Mutating a minibinder against a Nitrospirota globin

The target was a globin from Nitrospirota, possibly one domain of a longer protein: MSDVLKSFQRVRHQGLAEKFYEALLQADPRIKMMFKNTNFERQRELFVHGVLMLIEYANGKTLGEMAIKRLGELHSRRKMSVPPDLYPIWVNCLVETLAKLDPEFSPALDRQWRETLQKGLDVMTRMY

The starting design was a 64-residue minibinder: ESDAEEDDEDEEMLIELEDEAASGGSSADTARLIKLLEKVMKKLVKRFDKFLDDSVKNNNALAI

Predicted structure:
Amino acid sequence: MSDVLKSFQRVRHQGLAEKFYEALLQADPRIKMMFKNTNFERQRELFVHGVLMLIEYANGKTLGEMAIKRLGELHSRRKMSVPPDLYPIWVNCLVETLAKLDPEFSPALDRQWRETLQKGLDVMTRMY
Amino acid sequence: ESDAEEDDEDEEMLIELEDEAASGGSSADTARLIKLLEKVMKKLVKRFDKFLDDSVKNNNALAI
Repeated sequence: MSDVLKSFQRVRHQGLAEKFYEALLQADPRIKMMFKNTNFERQRELFVHGVLMLIEYANGKTLGEMAIKRLGELHSRRKMSVPPDLYPIWVNCLVETLAKLDPEFSPALDRQWRETLQKGLDVMTRMY
Repeated sequence: ESDAEEDDEDEEMLIELEDEAASGGSSADTARLIKLLEKVMKKLVKRFDKFLDDSVKNNNALAI
């Protein structure tokens, strides 16, 4: 099990999604607008699944490859038109939230998380 | 609700099965673990696709 997956397992049931969206909705007015009609109960569930899929993708897993292609299409100009310049903001909010929740968080884990997330987000950016 | 709890259990099983398969072992145990892994993955693919389709229909702006 990778260090990132271990980190995720430590925090996924410790309020990760709730604290993440508290930060994300304050990070950029475009993001707040995009979530104005969102059912956050369902959105928090999708967030947890989506983070796992980004980890699976970074680890070369078939489920991750399928999921990132679907996420990329949904975020593209053809569907929701989510500008990819929002992805760094999303990453920063997630990693900052992990730093608050994971008692084993370190500069090395910060770097590993960012590298892991970037792999799938690069695919989604190219699919825009 | 119960769907969300079932998804969590399937995701935890996925993680455990992937870890067991990576650790190696007998070829018979490995083949059995791969089949279980494929079964769990197919369940999660179907649920993830449905969840994404519902999110689009409800005008959620960002799936993750």

The site on the target was mostly helical. It ran from a polar patch around R12, H13 and H49, across a surface bearing L46, L63, R70 and L74, to an aromatic-rich region around F35, H75 and W90. All structures and outcomes here were computed rather than measured, with each mutation judged by how a prediction rated the interface. The binder was modelled as two helices and a C-terminal tail, but at the outset it could not be placed reliably on the target.

The first variant carried F51A, in the binder's second helix, where the phenylalanine had no dependable contacts to assign. It performed about as well as the start in silico. Its placement was still uncertain, so the result said little about the ring, and the starting sequence remained the working design.

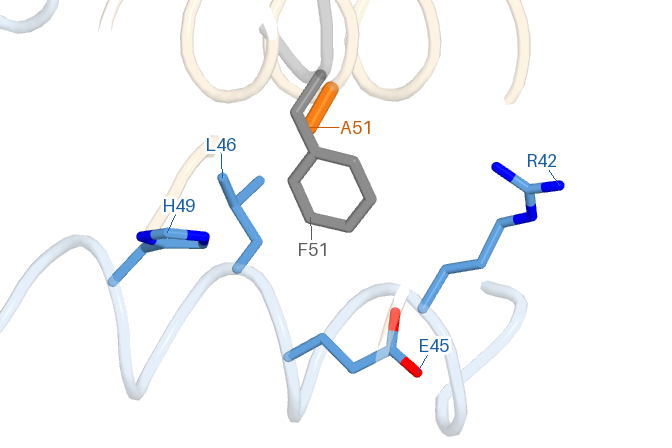
Binder F51A is shown with the old side chain in gray, the new one in orange, and target R42, E45, L46 and H49 in blue. Each close-up shows one of several predicted models, with close polar atoms joined by dashes; the discussion ignores those that don't recur across predictions.

E1Q and D7N replaced two acids with amides, at the N-terminus and in the first helix, neither with a defined partner. The pair outperformed the start in silico and became the working design. The binder now had a credible placement, with N7 grazing target H49 and Q1 making no consistent contact. Trimming the charge of a very acidic segment may have helped, though neither mutation could be credited separately.

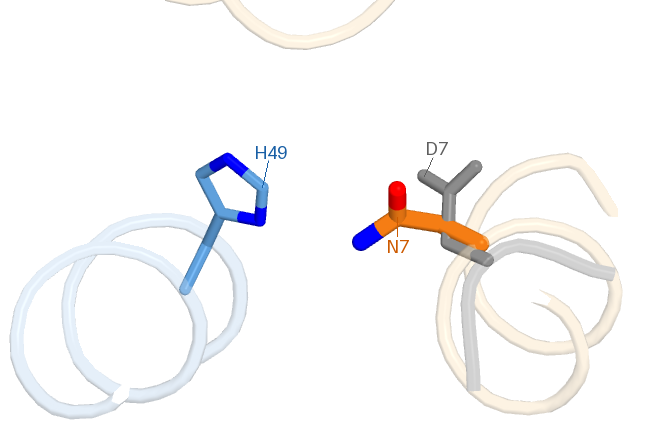
Binder D7N is shown beside target H49.

D8S and E11A came together in the first helix. Both original acids formed salt bridges with target R12; D8 also hydrogen-bonded to target H13, while E11 hydrogen-bonded to target H49 and lay against it and target L52. This variant underperformed badly. It could no longer be placed with confidence, suggesting that one or both side chains helped to anchor the helix.

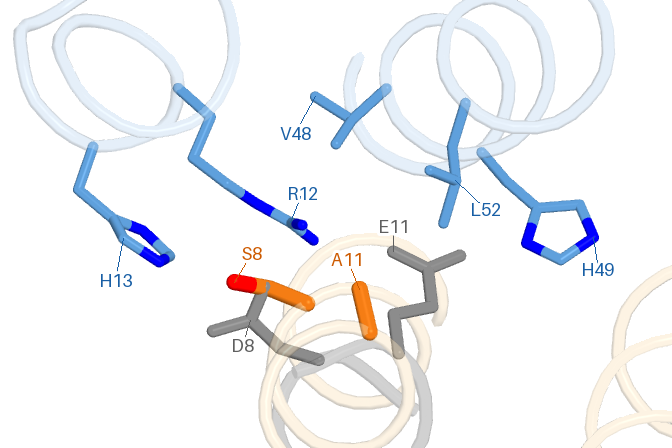
D8S and E11A are laid onto the earlier design's pose, with target R12, H13, V48, H49 and L52.

In the second helix, L52I altered a binder leucine resting against target R70 and L74. The variant was level with the working design and was not kept. Isoleucine reached the same partners, although binder F51 lost target R42 and E45, and binder V56 lost target L74. Those losses carried no evident cost in this background.

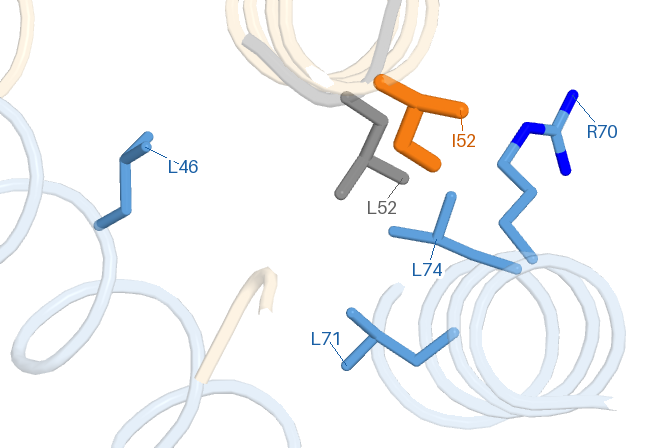
Binder L52I appears among target L46, R70, L71 and L74.

E12T shortened a first-helix glutamate that hydrogen-bonded to target Q9 and H13. It made no appreciable difference in silico, and E12 stayed. Threonine had no lasting contact, while binder D8 settled against target H13 and binder L52 left target R70. The glutamate's hydrogen bonds appeared dispensable.

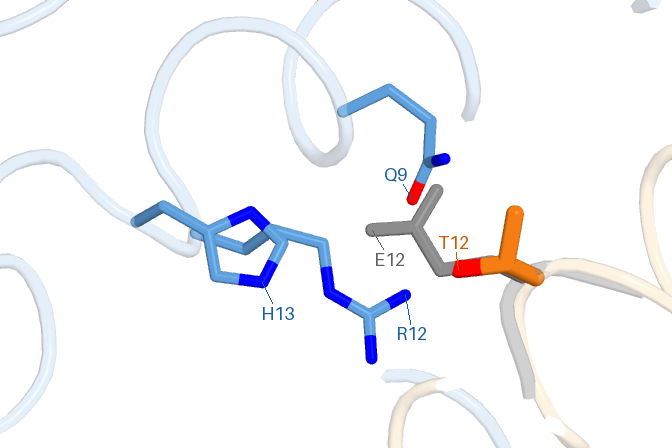
Binder E12T is drawn with target Q9, R12 and H13.

E11A was then tried alone, removing the side chain that linked the binder to target R12, H49 and L52. It underperformed the working design. The placement became uncertain even with D8 intact, so position 11 probably needed more reach or hydrogen bonding than alanine could offer. The larger drop in the double mutant suggested that D8S had added harm of its own.

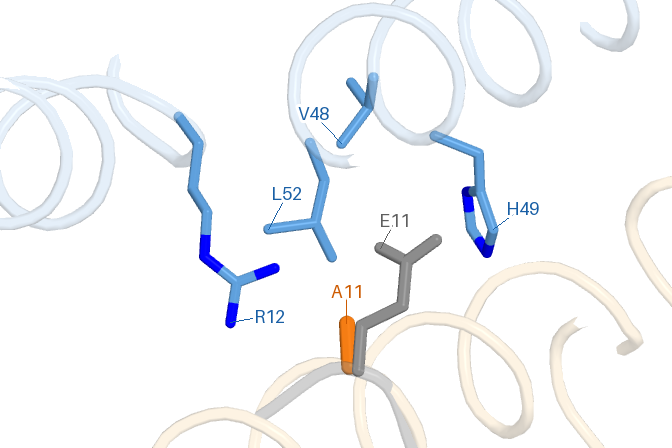
Binder E11A is shown with target R12, V48, H49 and L52.

In the binder's tail, A63L enlarged an alanine that only brushed target Q43, L46, F47 and W90. The variant outperformed the working design in silico and replaced it. The leucine lay against target H75 and hydrogen-bonded to it through the backbone. Elsewhere, binder F48 gained target R70 and binder I64 gained target G50, while the losses included a salt bridge from binder D54 to target R42. A larger hydrophobic residue plausibly seated the tail better in this largely nonpolar region.

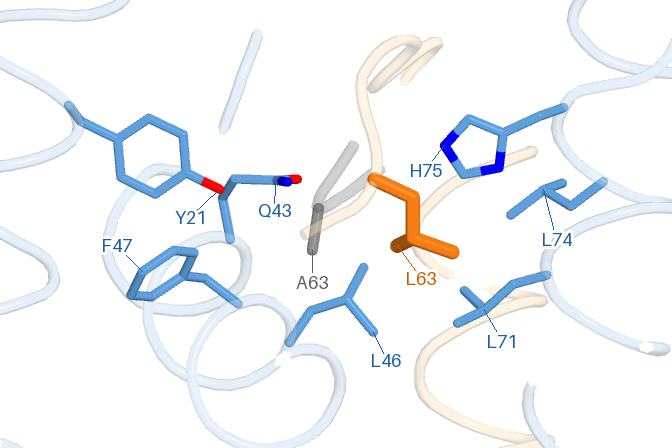
Binder A63L is shown with target Y21, Q43, L46, F47, L71, L74 and H75.

A4P put proline early in the first helix, where alanine touched target E45. This one underperformed. Proline kept that contact, but binder F48 lost target R70 as binder L62 gained target H75 and M80. Proline's constrained backbone may have disturbed the start of the helix; the local contact offered no explanation.

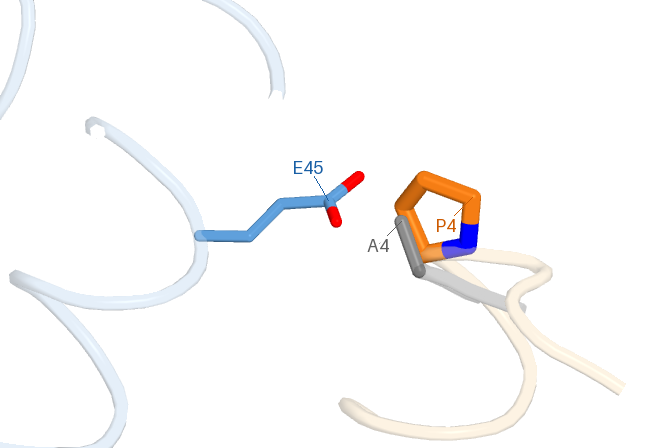
Binder A4P appears next to target E45.

E18Q was paired with A61D. Binder E18, in the first helix, lay against target K61 and near the like charge of target E56, while A61 in the tail touched target M34. The variant underperformed by a wide margin and had no reliable placement. A carboxylate beside the nonpolar methionine was a plausible cause, but its effect could not be separated from that of E18Q.

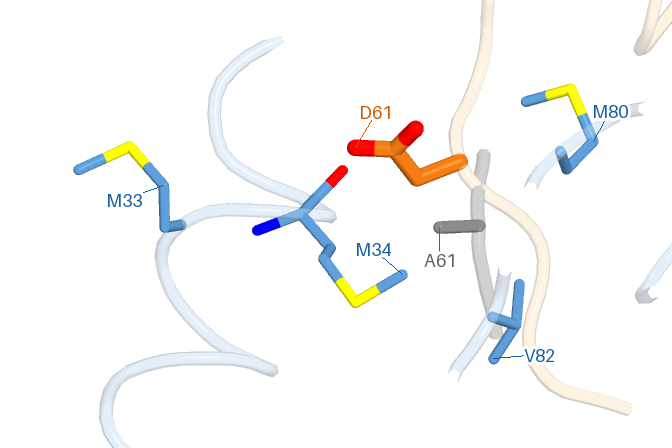
Binder A61D is drawn with target M33, M34, M80 and V82.

D49R reversed the charge of a second-helix aspartate that leaned on target R70 and formed a salt bridge with it. In silico, the reversal underperformed. The new arginine found no stable partner, and contacts along the first helix were reshuffled. Repulsion from target R70 was the simplest reading.

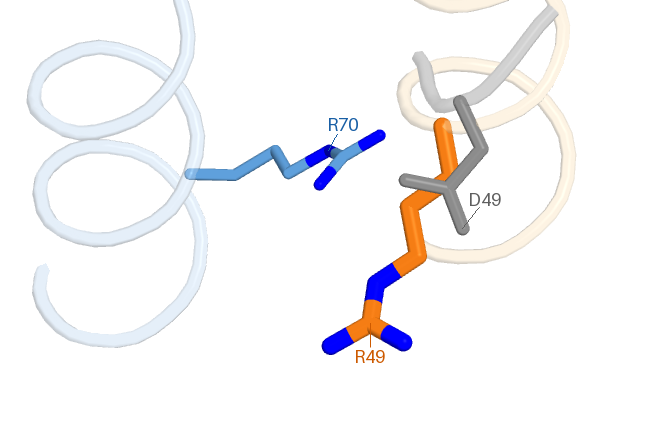
Binder D49R is shown with target R70.

D19L changed a first-helix residue that scarcely reached target M1. The outcome was essentially a tie, and D19 was retained. Leucine met target L5 and K6, but binder L14, E18 and M41 lost their respective contacts with target L63, K61 and T62. Gains and losses may have cancelled.

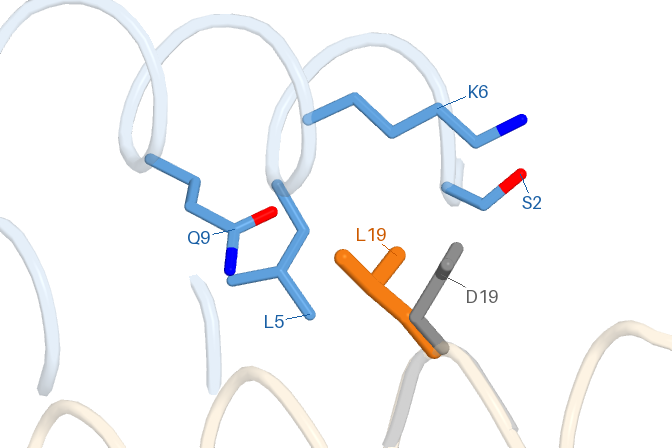
D19L is shown with the old binder laid onto the new pose, near target S2, L5, K6 and Q9.

E18K and F48I changed both helices at once. Binder E18 sat by target E56 and K61, and the F48 ring nestled among target H49, A67, R70 and L71. The combination greatly underperformed the working design, leaving no trustworthy pose. Isoleucine may have been unable to fill the ring's space, or lysine may have been repelled by target K61; the variant did not distinguish these.

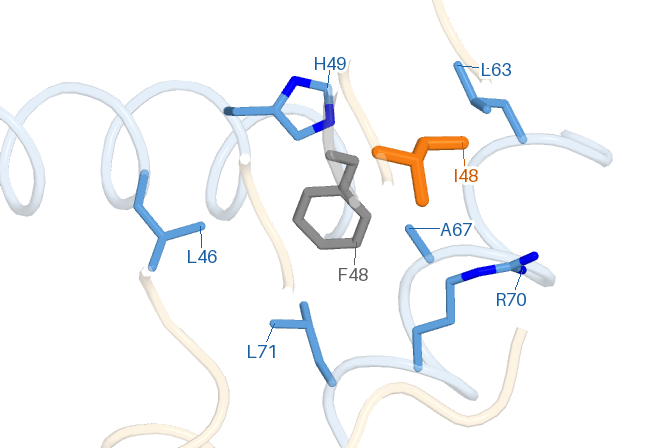
F48I is laid onto the earlier design's pose, among target L46, H49, L63, A67, R70 and L71.

E11Q made an amide of the glutamate that formed a salt bridge with target R12 and contacted target H49 and L52. It outperformed the working design by a large margin in silico and was carried forward. Glutamine hydrogen-bonded to target R12 and preserved the packing against target H49 and L52. Binder N7 gained a hydrogen bond to target H49, and binder D8 and I15 picked up packing with target H13 and Q9. Taken with E11A, this suggested that the position needed length and hydrogen bonding, and that charge was a liability amid so many binder acids.

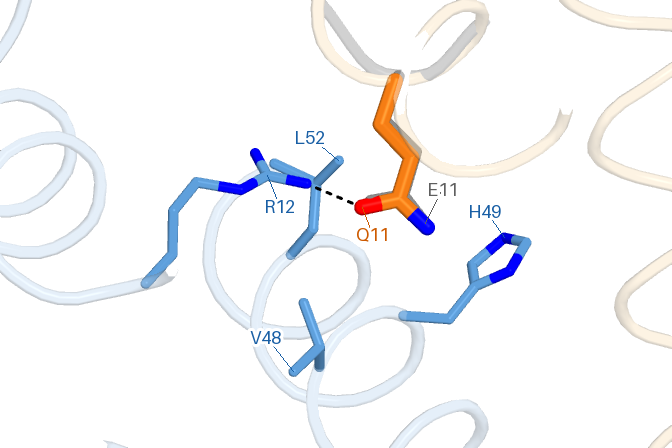
Binder E11Q is drawn with target R12, V48, H49 and L52.

L52I was tried again, with the binder leucine now touching target L46, R70, L71 and L74. This time it underperformed. Isoleucine kept only target L74, binder F48 lost target G50 and M53, and binder N7 lost its hydrogen bond. The leucine had apparently become more closely fitted, making a previously tolerated change in branching costly.

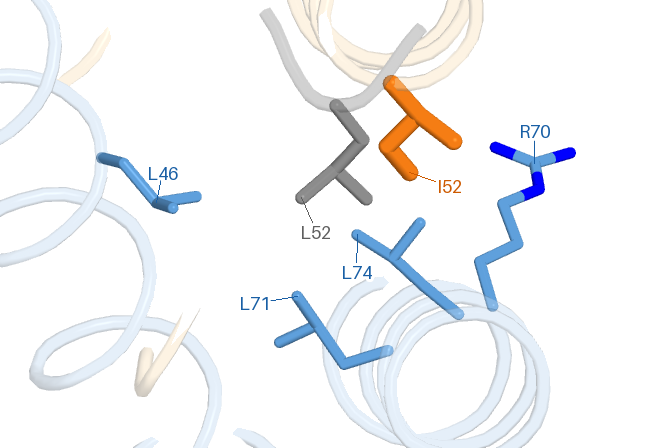
Binder L52I is shown against target L46, R70, L71 and L74.

E18D shortened the acid near target E56 and K61, while M41Q replaced a second-helix methionine lying against target L63. Together they underperformed in silico. Aspartate lost target K61 yet remained near the negative charge of target E56, and glutamine only skimmed target L63. Either loss of packing could have been responsible.

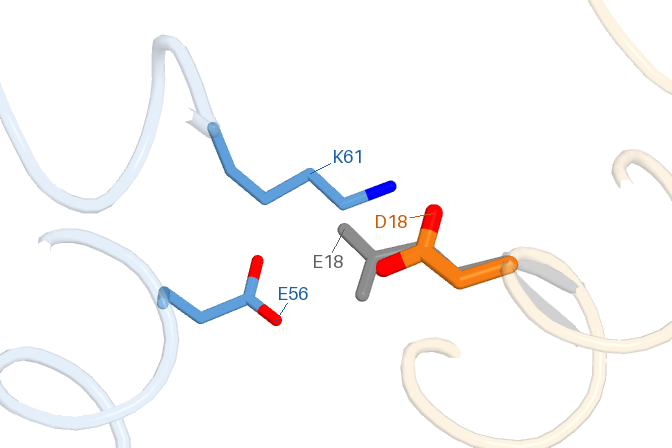
Binder E18D appears with target E56 and K61.

M41L and D49I both fell in the second helix, where M41 touched target L63 and D49 formed its salt bridge with target R70. The variant outperformed the working design and took its place. L41 contacted target E56, K61 and L63, and I49 lay against target M66, A67 and R70. Broader nonpolar packing, perhaps involving the aliphatic stems of the charged residues, seemed to outweigh the lost salt bridge. Neither mutation was tested alone.

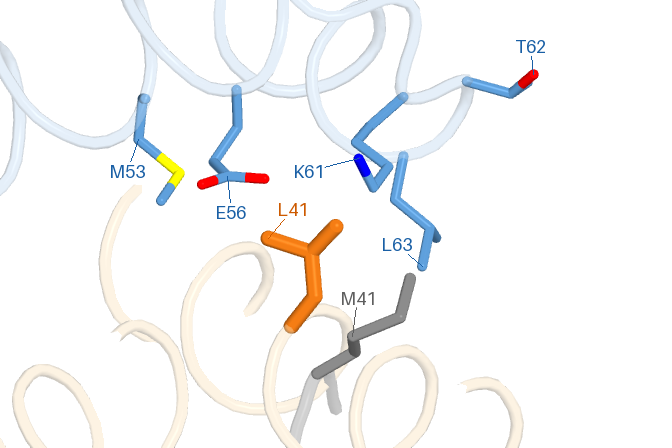
Binder M41L is drawn with target M53, E56, K61, T62 and L63.

L52Y introduced an aromatic ring where the binder leucine met target L46, R70, L71 and L74. It underperformed severely in silico. Tyrosine retained those partners, but binder F48, I49 and F51 lost target L46, M66 and E45, respectively. The bulkier side chain may have levered the neighbouring part of the helix away.

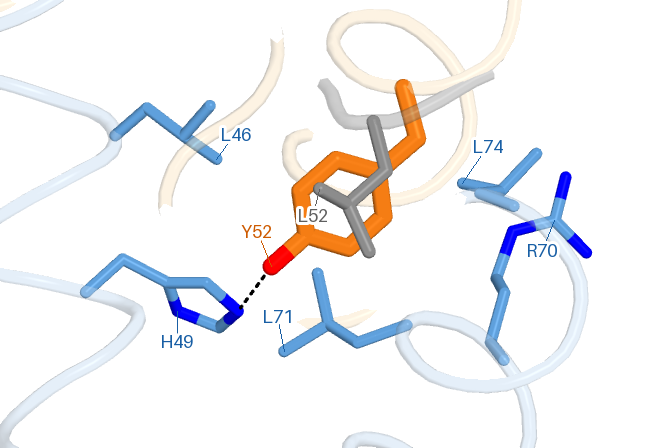
Binder L52Y is shown among target L46, H49, R70, L71 and L74.

A22I was combined with I64Y. Binder A22, in the first helix, made glancing contact with target M1, while the terminal I64 rested on target W90 and made backbone hydrogen bonds to target Y21, Q43 and H75. The pair underperformed the working design. I22 engaged target M1 and Y64 lay against target L46, F47, L71 and H75, but the terminal hydrogen bonds were gone. The ring may have displaced the backbone, although A22I could also have contributed.

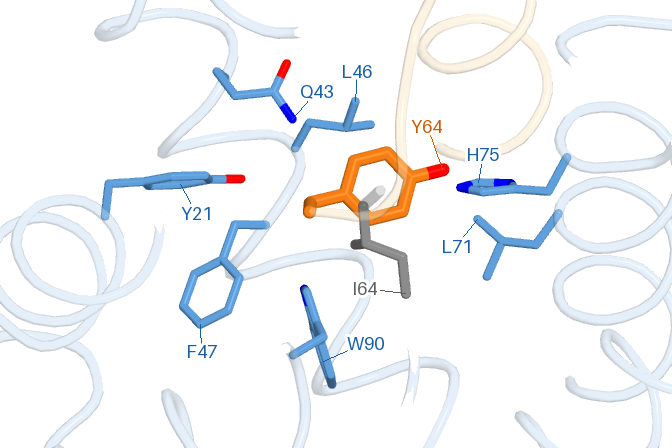
Binder I64Y appears with target Y21, Q43, L46, F47, L71, H75 and W90.

L14Y and V45A changed a first-helix leucine touching target L52 and E56 and a second-helix valine touching target L63. This variant underperformed in silico. Tyrosine hydrogen-bonded to target E56 but lost target L52, while alanine still reached target L63. Thinner hydrophobic packing at either position might have explained the result.

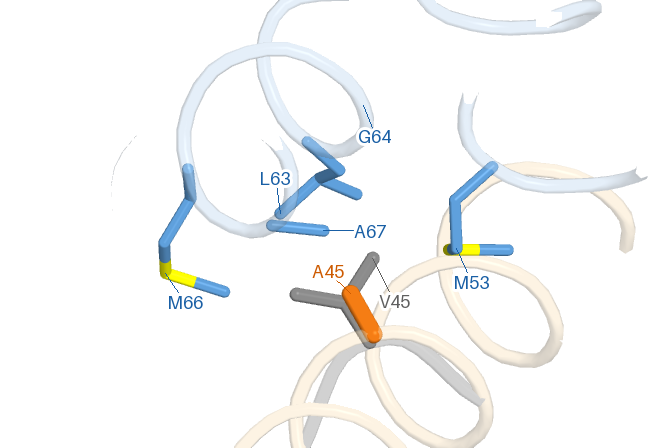
Binder V45A is drawn with target M53, L63, G64, M66 and A67.

The best design overall carried E1Q, D7N, E11Q, M41L, D49I and A63L. It far outperformed the start in silico, and its interface was predicted with confidence. Its sequence was: QSDAEENDEDQEMLIELEDEAASGGSSADTARLIKLLEKVLKKLVKRFIKFLDDSVKNNNALLI

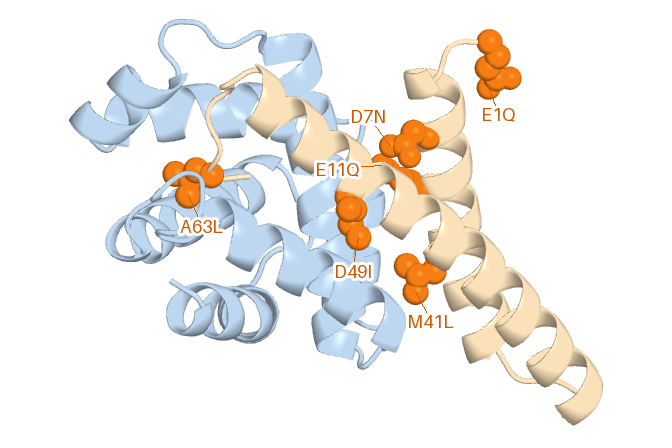
The whole final complex is shown with the target in pale blue, the binder in pale orange, and side chains that differ from the start as orange spheres.

Against the target's polar patch of R12, H13 and H49, the predictions favored a mixture of amides and acids: asparagine at binder position 7, aspartate at 8 and, most clearly, glutamine at 11. Along the second helix they favored hydrophobic side chains, with L41 and V45 against target L63, F48 reaching target L46, M53 and L71, I49 beside target R70, and leucine at 52 against target L71 and L74. In the tail they favored leucine at 63, which ended up among target I31, F35, L86, Y87 and W90, together with a small nonpolar residue at 61 and an I64 whose backbone could hydrogen-bond. The preferences at binder positions 11, 52 and 63 rested on single mutations; the others came from paired changes and modelled contacts and were less certain.

The predictions disfavored alanine at binder position 11, proline at 4, arginine at 49 and tyrosine at 52, where even isoleucine was costly once the fit had tightened. Added contacts alone were no guarantee, and salt bridges were not always worth keeping. The designs predicted to bind best combined a less acidic first helix that kept its hydrogen bonding with closely fitted hydrophobic residues in the second helix and tail.